Researcher: A tryptophan sits where a helix meets a proline-rich loop on this hydrogenase maturation protease from an Anaerolineales bacterium.

The target is: MNKDRKLVIACGNSLRQDDGAGLLLAAGLAGYWQARGLLADHVQTQQLVPELALAIAKPAVAEVWFVDCRVARAEDDRGLALQPVLTGTPSPALGHQLAPATLLWYARELFDKRSPAEQPVGWQLTIPGFAFGHGETLSPTCQAILDDALRQFQIGCGPFALTGWEERHRA

The starting minibinder is: NEAEELEEMKEELKKLILKLAKLLKEVRELKKEMKDDDDDDDDDVEEELKEYAPAIRKLMEEIFVGMYEIVLMIKKLKQ

The two are predicted to dock like this:
């Protein structure tokens, strides 16, 4: 059974300014892989919901990419961030919020029949946001960051290169 | 035994999540039918959609409680 699909799960609210930027970034990321002949599925949601565990657990899914907007820590926090999604038994919590690591863990525990070595690798890609009021327009700073990321995808710069992942994790 | 209880809890949670997936699919199909009809507000379709919201909300609450209980059982078994 070939394990070759990338599942892109985008989170955001396009009616809350920069909170919608992750939705646009995710579409660009999926398009980047599709233009290179890779299998990439793209799903949008306002927040992670439990039924996404079914999509994650499909045997063809090799990678799951959670793409979201994060609140910028400072005005100079302008880079996209890429982190692996670390899995493990989550902390018990009552609530209606799912973190990517929690969702991936439930997909593995409930639905995924693959061995741990065959289970999908999770990644979280975030774009910094600066304004979260009502409205569909991104702040100028967030829009510029998004435009540059999409341009880099178009010229062949993928998410690992764009975020400097390999330079930070070079052995 | 507790290991068998955990597996039963997982099976019940799986059923709830599959039910949620079915309800969400039905909602998407109903919303598509509203878009494909004329611009008139169809009270029958809107009333049917309103009935889905409390069912989905109740099911989501049950799912999150089940998720919480499973994590507690796993941590208890590891102690």
């Amino acid at each position: 059974m070939n394990k070759d699909r990338k599942l892109v799960i985008a989170c955001g609210n396009s009616l809350r300014q920069d909170d919608g930027a992750g939705l646009l970034l995710a579409a660009g990321l999926a398009g980047y892989w599709q233009a290179r002949g890779l299998l990439a599925d793209h799903v949008q949601t306002q927040q992670l919901v439990p039924e996404l565990a079914l999509a994650i657990a499909k045997p063809a899914v090799a990678e799951v990419w959670f793409v979201d907007c994060r609140v910028a820590r400072a005005e100079d926090d302008r880079g996209l961030a890429l982190q692996p999604v670390l899995t493990g038994t989550p902390s018990p919590a009552l609530g209606h919020q799912l973190a990517p690591a929690t969702l991936l863990w439930y997909a593995r525990e409930l639905f995924d029949k693959r061995s741990p070595a065959e289970q999908p690798v999770g990644w979280q890609l975030t774009i910094p946001g600066f304004a979260f009021g009502h409205g569909e327009t991104l702040s100028p700073t967030c829009q510029a960051i998004l435009d540059d990321a999409l341009r880099q995808f178009q010229i062949g710069c993928g998410p690992f290169a764009l975020t400097g992942w390999e330079e930070r994790h070079r052995a | 035994n507790e290991a068998e209880e955990l597996e039963e809890m997982k099976e019940e949670l799986k059923k709830l999540i599959l039910k949620l997936a079915k309800l969400l699919k039905e909602v998407r199909e109903l919303k598509k039918e509203m878009k494909d009809d004329d611009d008139d507000d169809d009270d029958d379709v809107e009333e049917e959609l309103k009935e889905y919201a409390p069912a989905i909300r109740k099911l989501m609450e049950e799912i999150f409680v089940g998720m919480y209980e499973i994590v507690l059982m796993i941590k208890k078994l590891k102690q």

How do they meet?

Modeller: The binder's first helix lies against target Glu51, Leu54, Leu110 and Phe111. Its second runs past target Pro50, Tyr106 and that tryptophan, Trp105, to the loop around Pro92. All structures and outcomes here are computed, not measured.

Researcher: What does Lys14→Ile + Ile63→Val + Met67→Ile do to the binder?

Modeller: The predicted effect is strongly negative. Ile14 and Val63 keep their partners, but Ile67 loses target Pro50 and its backbone hydrogen bond to target Tyr106. Branched isoleucine may lack methionine's reach, though the substitutions are not separated.

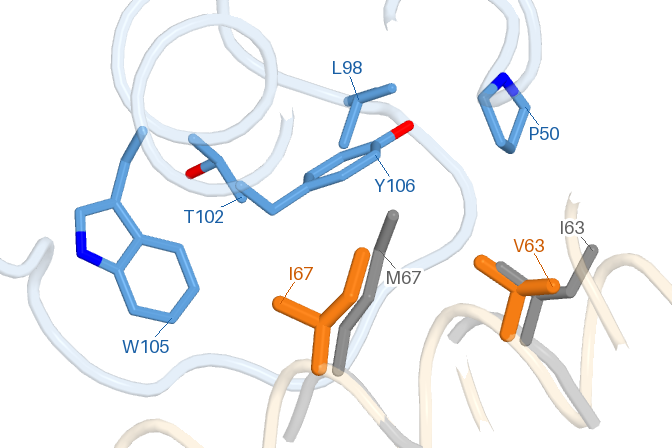
Met67→Ile and Ile63→Val near target Pro50 and Tyr106, with old side chains gray, new ones orange and target residues blue. The close-ups each come from a single predicted structure, whose polar contacts are dashed; the description keeps to bonds found in a majority of the models.

Researcher: And Ile17→Glu + Met67→Ile + Tyr68→Phe?

Modeller: This is a far poorer predicted binder, with no reliable placement. Ile17 normally nestles among target Pro50, Leu54 and Phe111, where a charge would plausibly be costly.

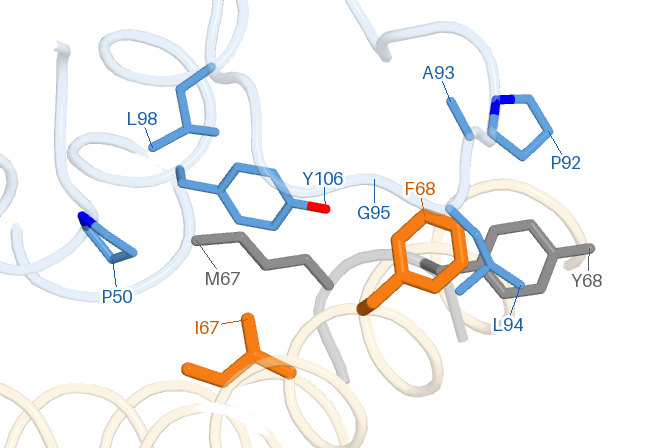
Tyr68→Phe and Met67→Ile, overlaid on the baseline pose, near target Pro92 and Tyr106.

Researcher: What about Leu13→Asp + Ile17→Leu + Leu20→Ile?

Modeller: Predicted affinity decreases sharply, and the pose is uncertain. Aspartate seems ill suited to replace Leu13 against hydrophobic target Tyr106 and Leu110, although the other swaps alter shape too.

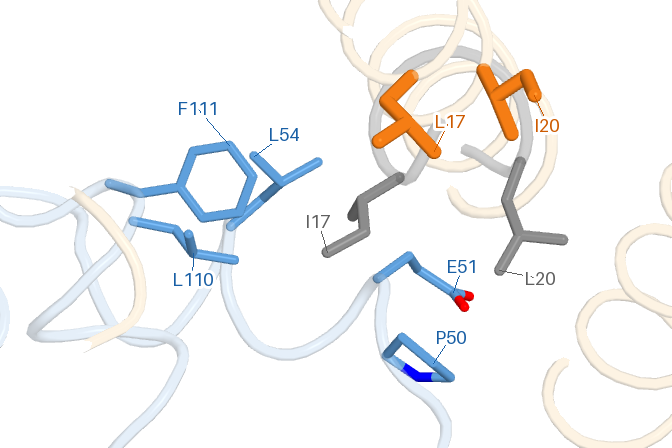
Ile17→Leu and Leu20→Ile, overlaid on the baseline pose, near target Pro50, Glu51 and Leu54.

Researcher: How does Met73→Gln + Lys75→Arg + Lys78→Gln fare?

Modeller: It is predicted to be tolerated, without displacing the baseline. Arg75 adds a hydrogen bond to target Pro90's backbone, while Gln78 gives up lysine's bond to target Thr89, perhaps an even trade. Position 73 makes no lasting contact.

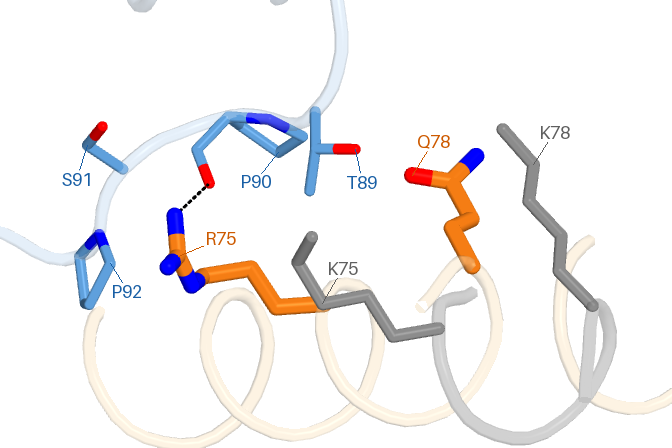
Lys75→Arg and Lys78→Gln beside target Thr89, Pro90 and Pro92.

Researcher: What happens with Lys14→Arg + Leu18→Arg + Lys78→Glu?

Modeller: The modelled interface improves, and this becomes the baseline. Arg14 adds a hydrogen bond to target Leu110's backbone, and Arg18 reaches target Phe111 as well as Leu54. Arginine can cover a hydrophobic edge while keeping its charge near water, which may outweigh the bond to target Thr89 lost by Glu78.

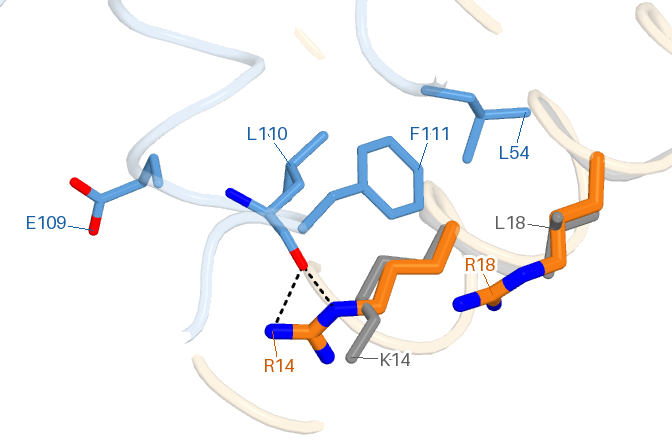
Lys14→Arg and Leu18→Arg near target Leu54, Leu110 and Phe111.

Researcher: On that baseline, what of Leu20→Val + Met60→Leu + Tyr68→Phe?

Modeller: The combination is predicted to be very damaging. Val20 loses target Glu51, and Leu60 loses target Pro50. Phe68 keeps target Pro92 but trades Ala93 and Leu94 for His96. Even conservative swaps appear to loosen this fit.

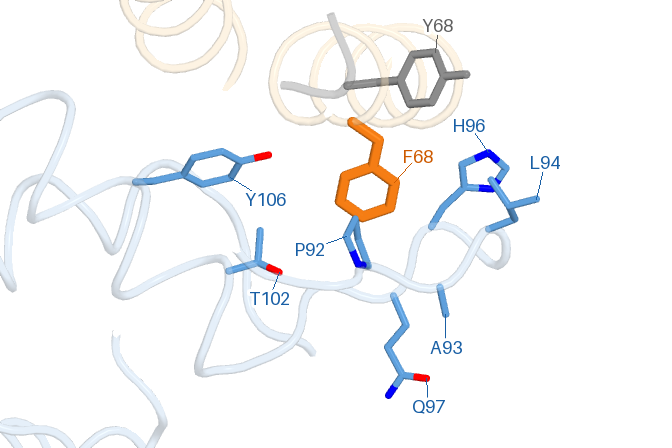
Tyr68→Phe beside target Pro92, Ala93, Leu94 and His96.

Researcher: And Lys10→Glu + Leu24→Val + Met67→Pro?

Modeller: Predicted affinity decreases greatly, and no dependable pose emerges. Glu10 replaces a salt bridge to target Glu109 with likely repulsion. Pro67 removes the methionine spanning target Pro50 and Tyr106, and may distort the helix.

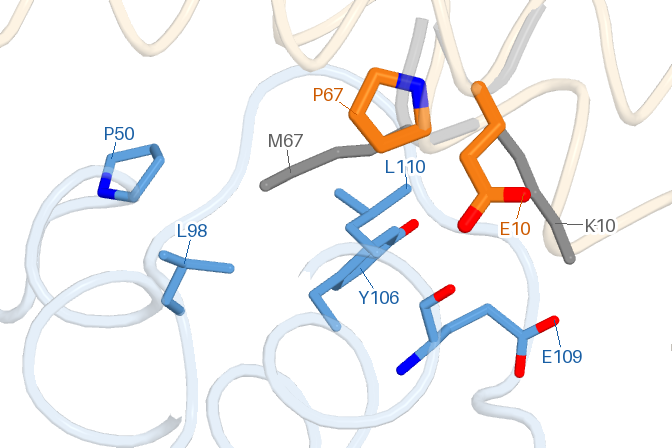
Met67→Pro and Lys10→Glu, overlaid on the baseline pose, near target Tyr106 and Glu109.

Researcher: What does Leu24→Arg + Pro54→Glu + Val71→Pro give?

Modeller: A better predicted binder, which becomes the baseline. Arg24 forms a salt bridge with target Glu51, which leucine merely touched. Pro71 keeps target Pro90 and Pro92 but leaves Trp105, while binder Ile70 now meets target Trp105 and Tyr106. Binder Glu54 lies off the interface but may steady its helix. The credit cannot be divided.

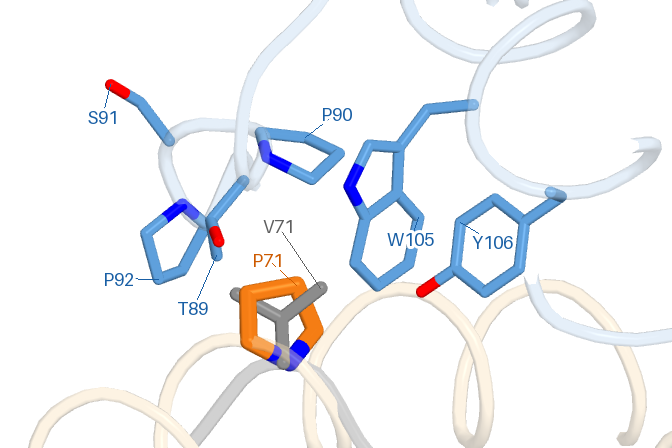
Val71→Pro near target Pro90, Pro92 and Trp105.

Researcher: From there, how about Glu47→Ala + Lys50→Arg + Lys75→Arg?

Modeller: The predicted effect is neutral, so the baseline stays. Binder positions 47 and 50 remain clear of the target. Arg75 rests against target Pro92, which lysine only grazed, to no evident benefit.

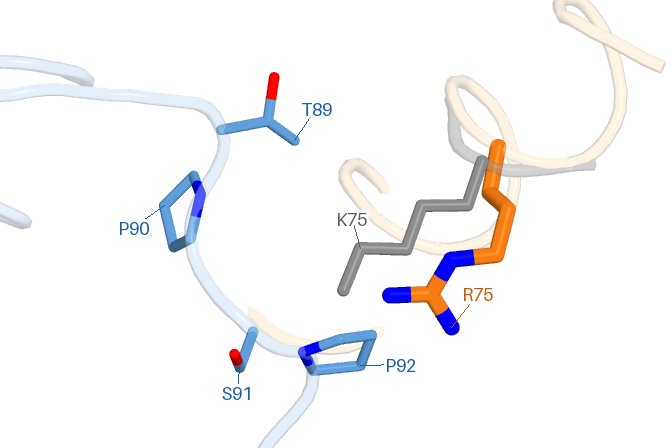
Lys75→Arg beside target Thr89, Pro90 and Pro92.

Researcher: And Ile74→Val + Lys75→Arg + Leu77→Ile?

Modeller: Predicted affinity is essentially unchanged, and the baseline stands. Val74 retains target Thr89 and Trp105, and position 77 stays out of contact. Arg75 hydrogen-bonds to the backbone of target Thr89 and Pro90, but such bonds may gain little over those water offers.

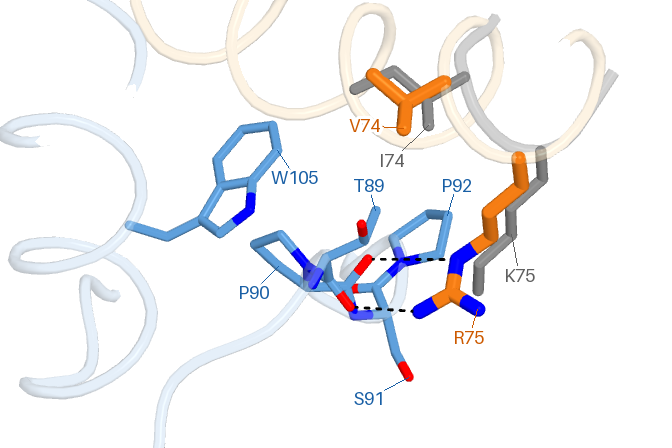
Lys75→Arg and Ile74→Val near target Thr89, Pro90 and Trp105.

Researcher: What comes of Leu13→Ala + Ala21→Leu + Arg24→Ser?

Modeller: The modelled interface deteriorates. Ala13 no longer reaches target Tyr106, and Ser24 offers target Glu51 a hydrogen bond in place of the salt bridge. Leu21 gains target Leu54, apparently too little to compensate.

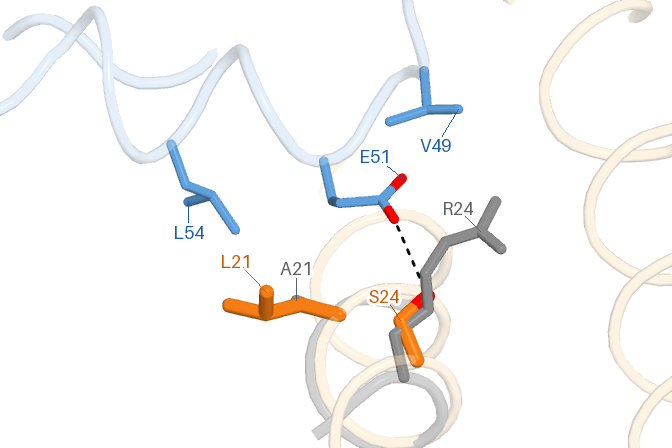
Ala21→Leu and Arg24→Ser near target Glu51 and Leu54.

Researcher: How about Leu13→Lys + Ile17→Val + Leu20→Tyr?

Modeller: The predicted effect is heavily negative. Lys13 only brushes target Tyr106 and Leu110, and Val17 loses target Glu51. Tyr20 adds target Val49, but binder Met67 and Ile70 lose their links to target Tyr106, suggesting that the helices sit differently.

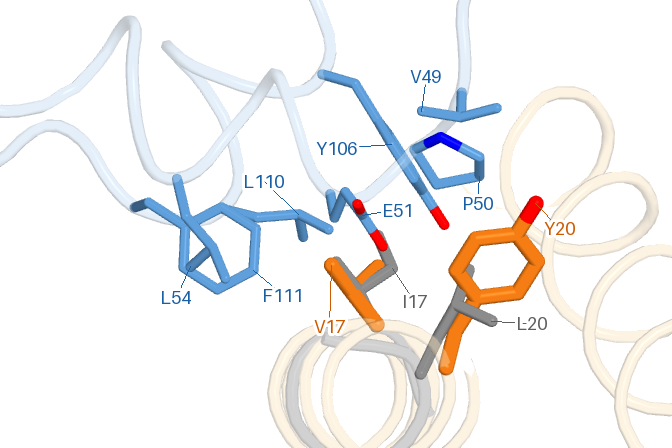
Ile17→Val and Leu20→Tyr near target Val49, Pro50, Glu51 and Leu54.

Researcher: What of Arg24→Tyr + Phe64→His + Pro71→Gly?

Modeller: It is a much poorer predicted binder. Tyr24 touches target Glu51 without a salt bridge, and Gly71 scarcely reaches target Pro90 and Pro92. His64 hydrogen-bonds to target Gly95's backbone but loses Leu98, probably a poor exchange for hydrophobic contact.

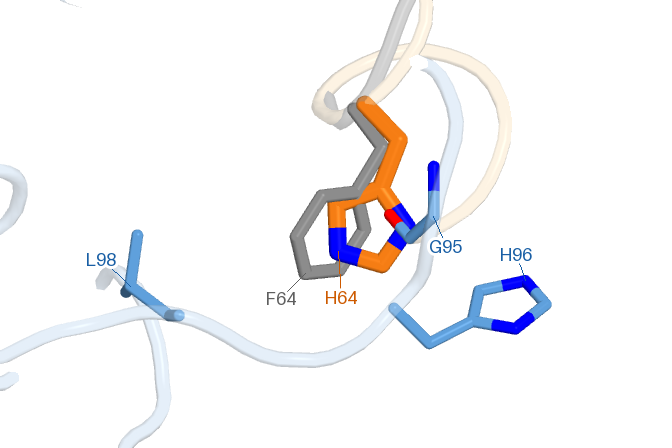
Phe64→His beside target Gly95, His96 and Leu98.

Researcher: And Leu13→Phe + Arg24→Asn + Phe64→Tyr?

Modeller: The modelled interface deteriorates severely. Phe13 keeps leucine's partners, but Asn24 reduces the salt bridge with target Glu51 to a hydrogen bond. Tyr64 bonds to target His96's backbone and leaves Leu98, while binder Met67 loses target Pro50.

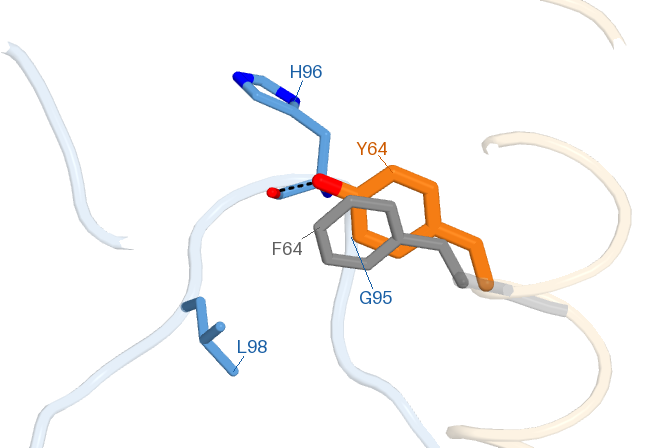
Phe64→Tyr near target Gly95, His96 and Leu98.

Researcher: What about Leu13→Phe + Leu20→Phe + Phe64→Tyr?

Modeller: This is predicted to be highly damaging, even with Arg24 retained. Phe20 loses target Pro50, as does binder Met67, and Tyr64 only skims target Leu94 and His96. The bulkier side chains may prevent close seating.

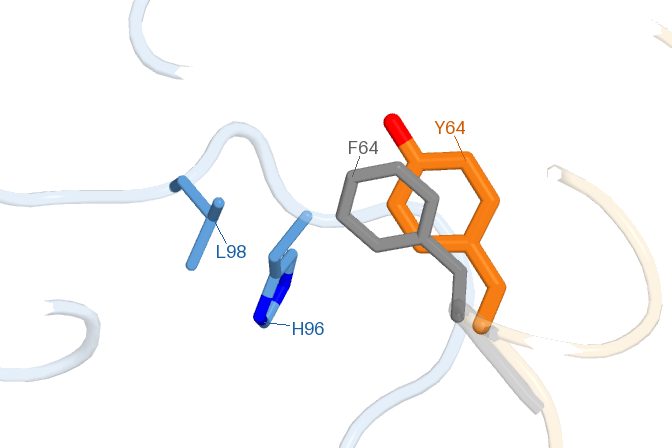
Phe64→Tyr beside target His96 and Leu98.

Researcher: Which design comes out best?

Modeller: The one carrying Lys14→Arg + Leu18→Arg + Leu24→Arg + Pro54→Glu + Val71→Pro + Lys78→Glu. It is a better predicted binder than the start, with a confidently modelled interface.

Its sequence is: NEAEELEEMKEELRKLIRKLAKLRKEVRELKKEMKDDDDDDDDDVEEELKEYAEAIRKLMEEIFVGMYEIPLMIKKLEQ

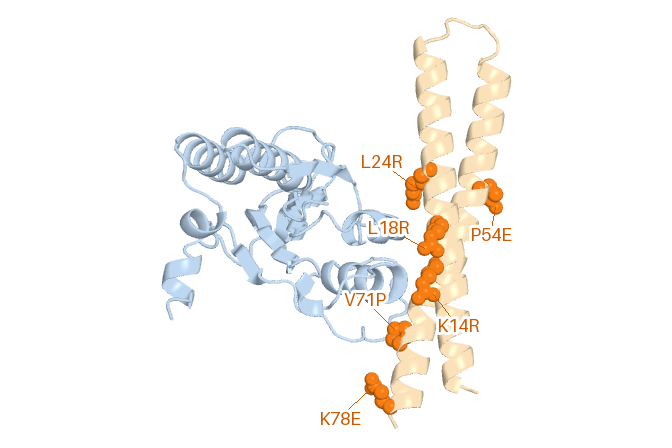
The final complex, with the target pale blue, the binder pale orange and side chains that differ from the start as orange spheres.

Researcher: What does this target want from a binder?

Modeller: The predictions favor a closely fitted hydrophobic core. Binder Leu13, Ile17 and Leu20 cover target Tyr106, Leu110, Phe111, Leu54 and Pro50, with Met60, Ile63 and Met67 also around Pro50. Binder Phe64, Tyr68 and Pro71 follow the target loop from Leu98 back to Pro90, and Ile70 meets target Trp105.

At the rim they favor long, positive side chains: binder Lys10 and Arg24 opposite target Glu109 and Glu51, and Arg14 and Arg18 by target Phe111. Binder positions 47, 50, 73 to 75, 77 and 78 appear permissive.

Since substitutions come in groups, the cautions are inferences: avoid charges at binder positions 13 and 17, larger rings at 13 and 20, polar groups at 64, and replacing Met67 or the salt-bridging residues.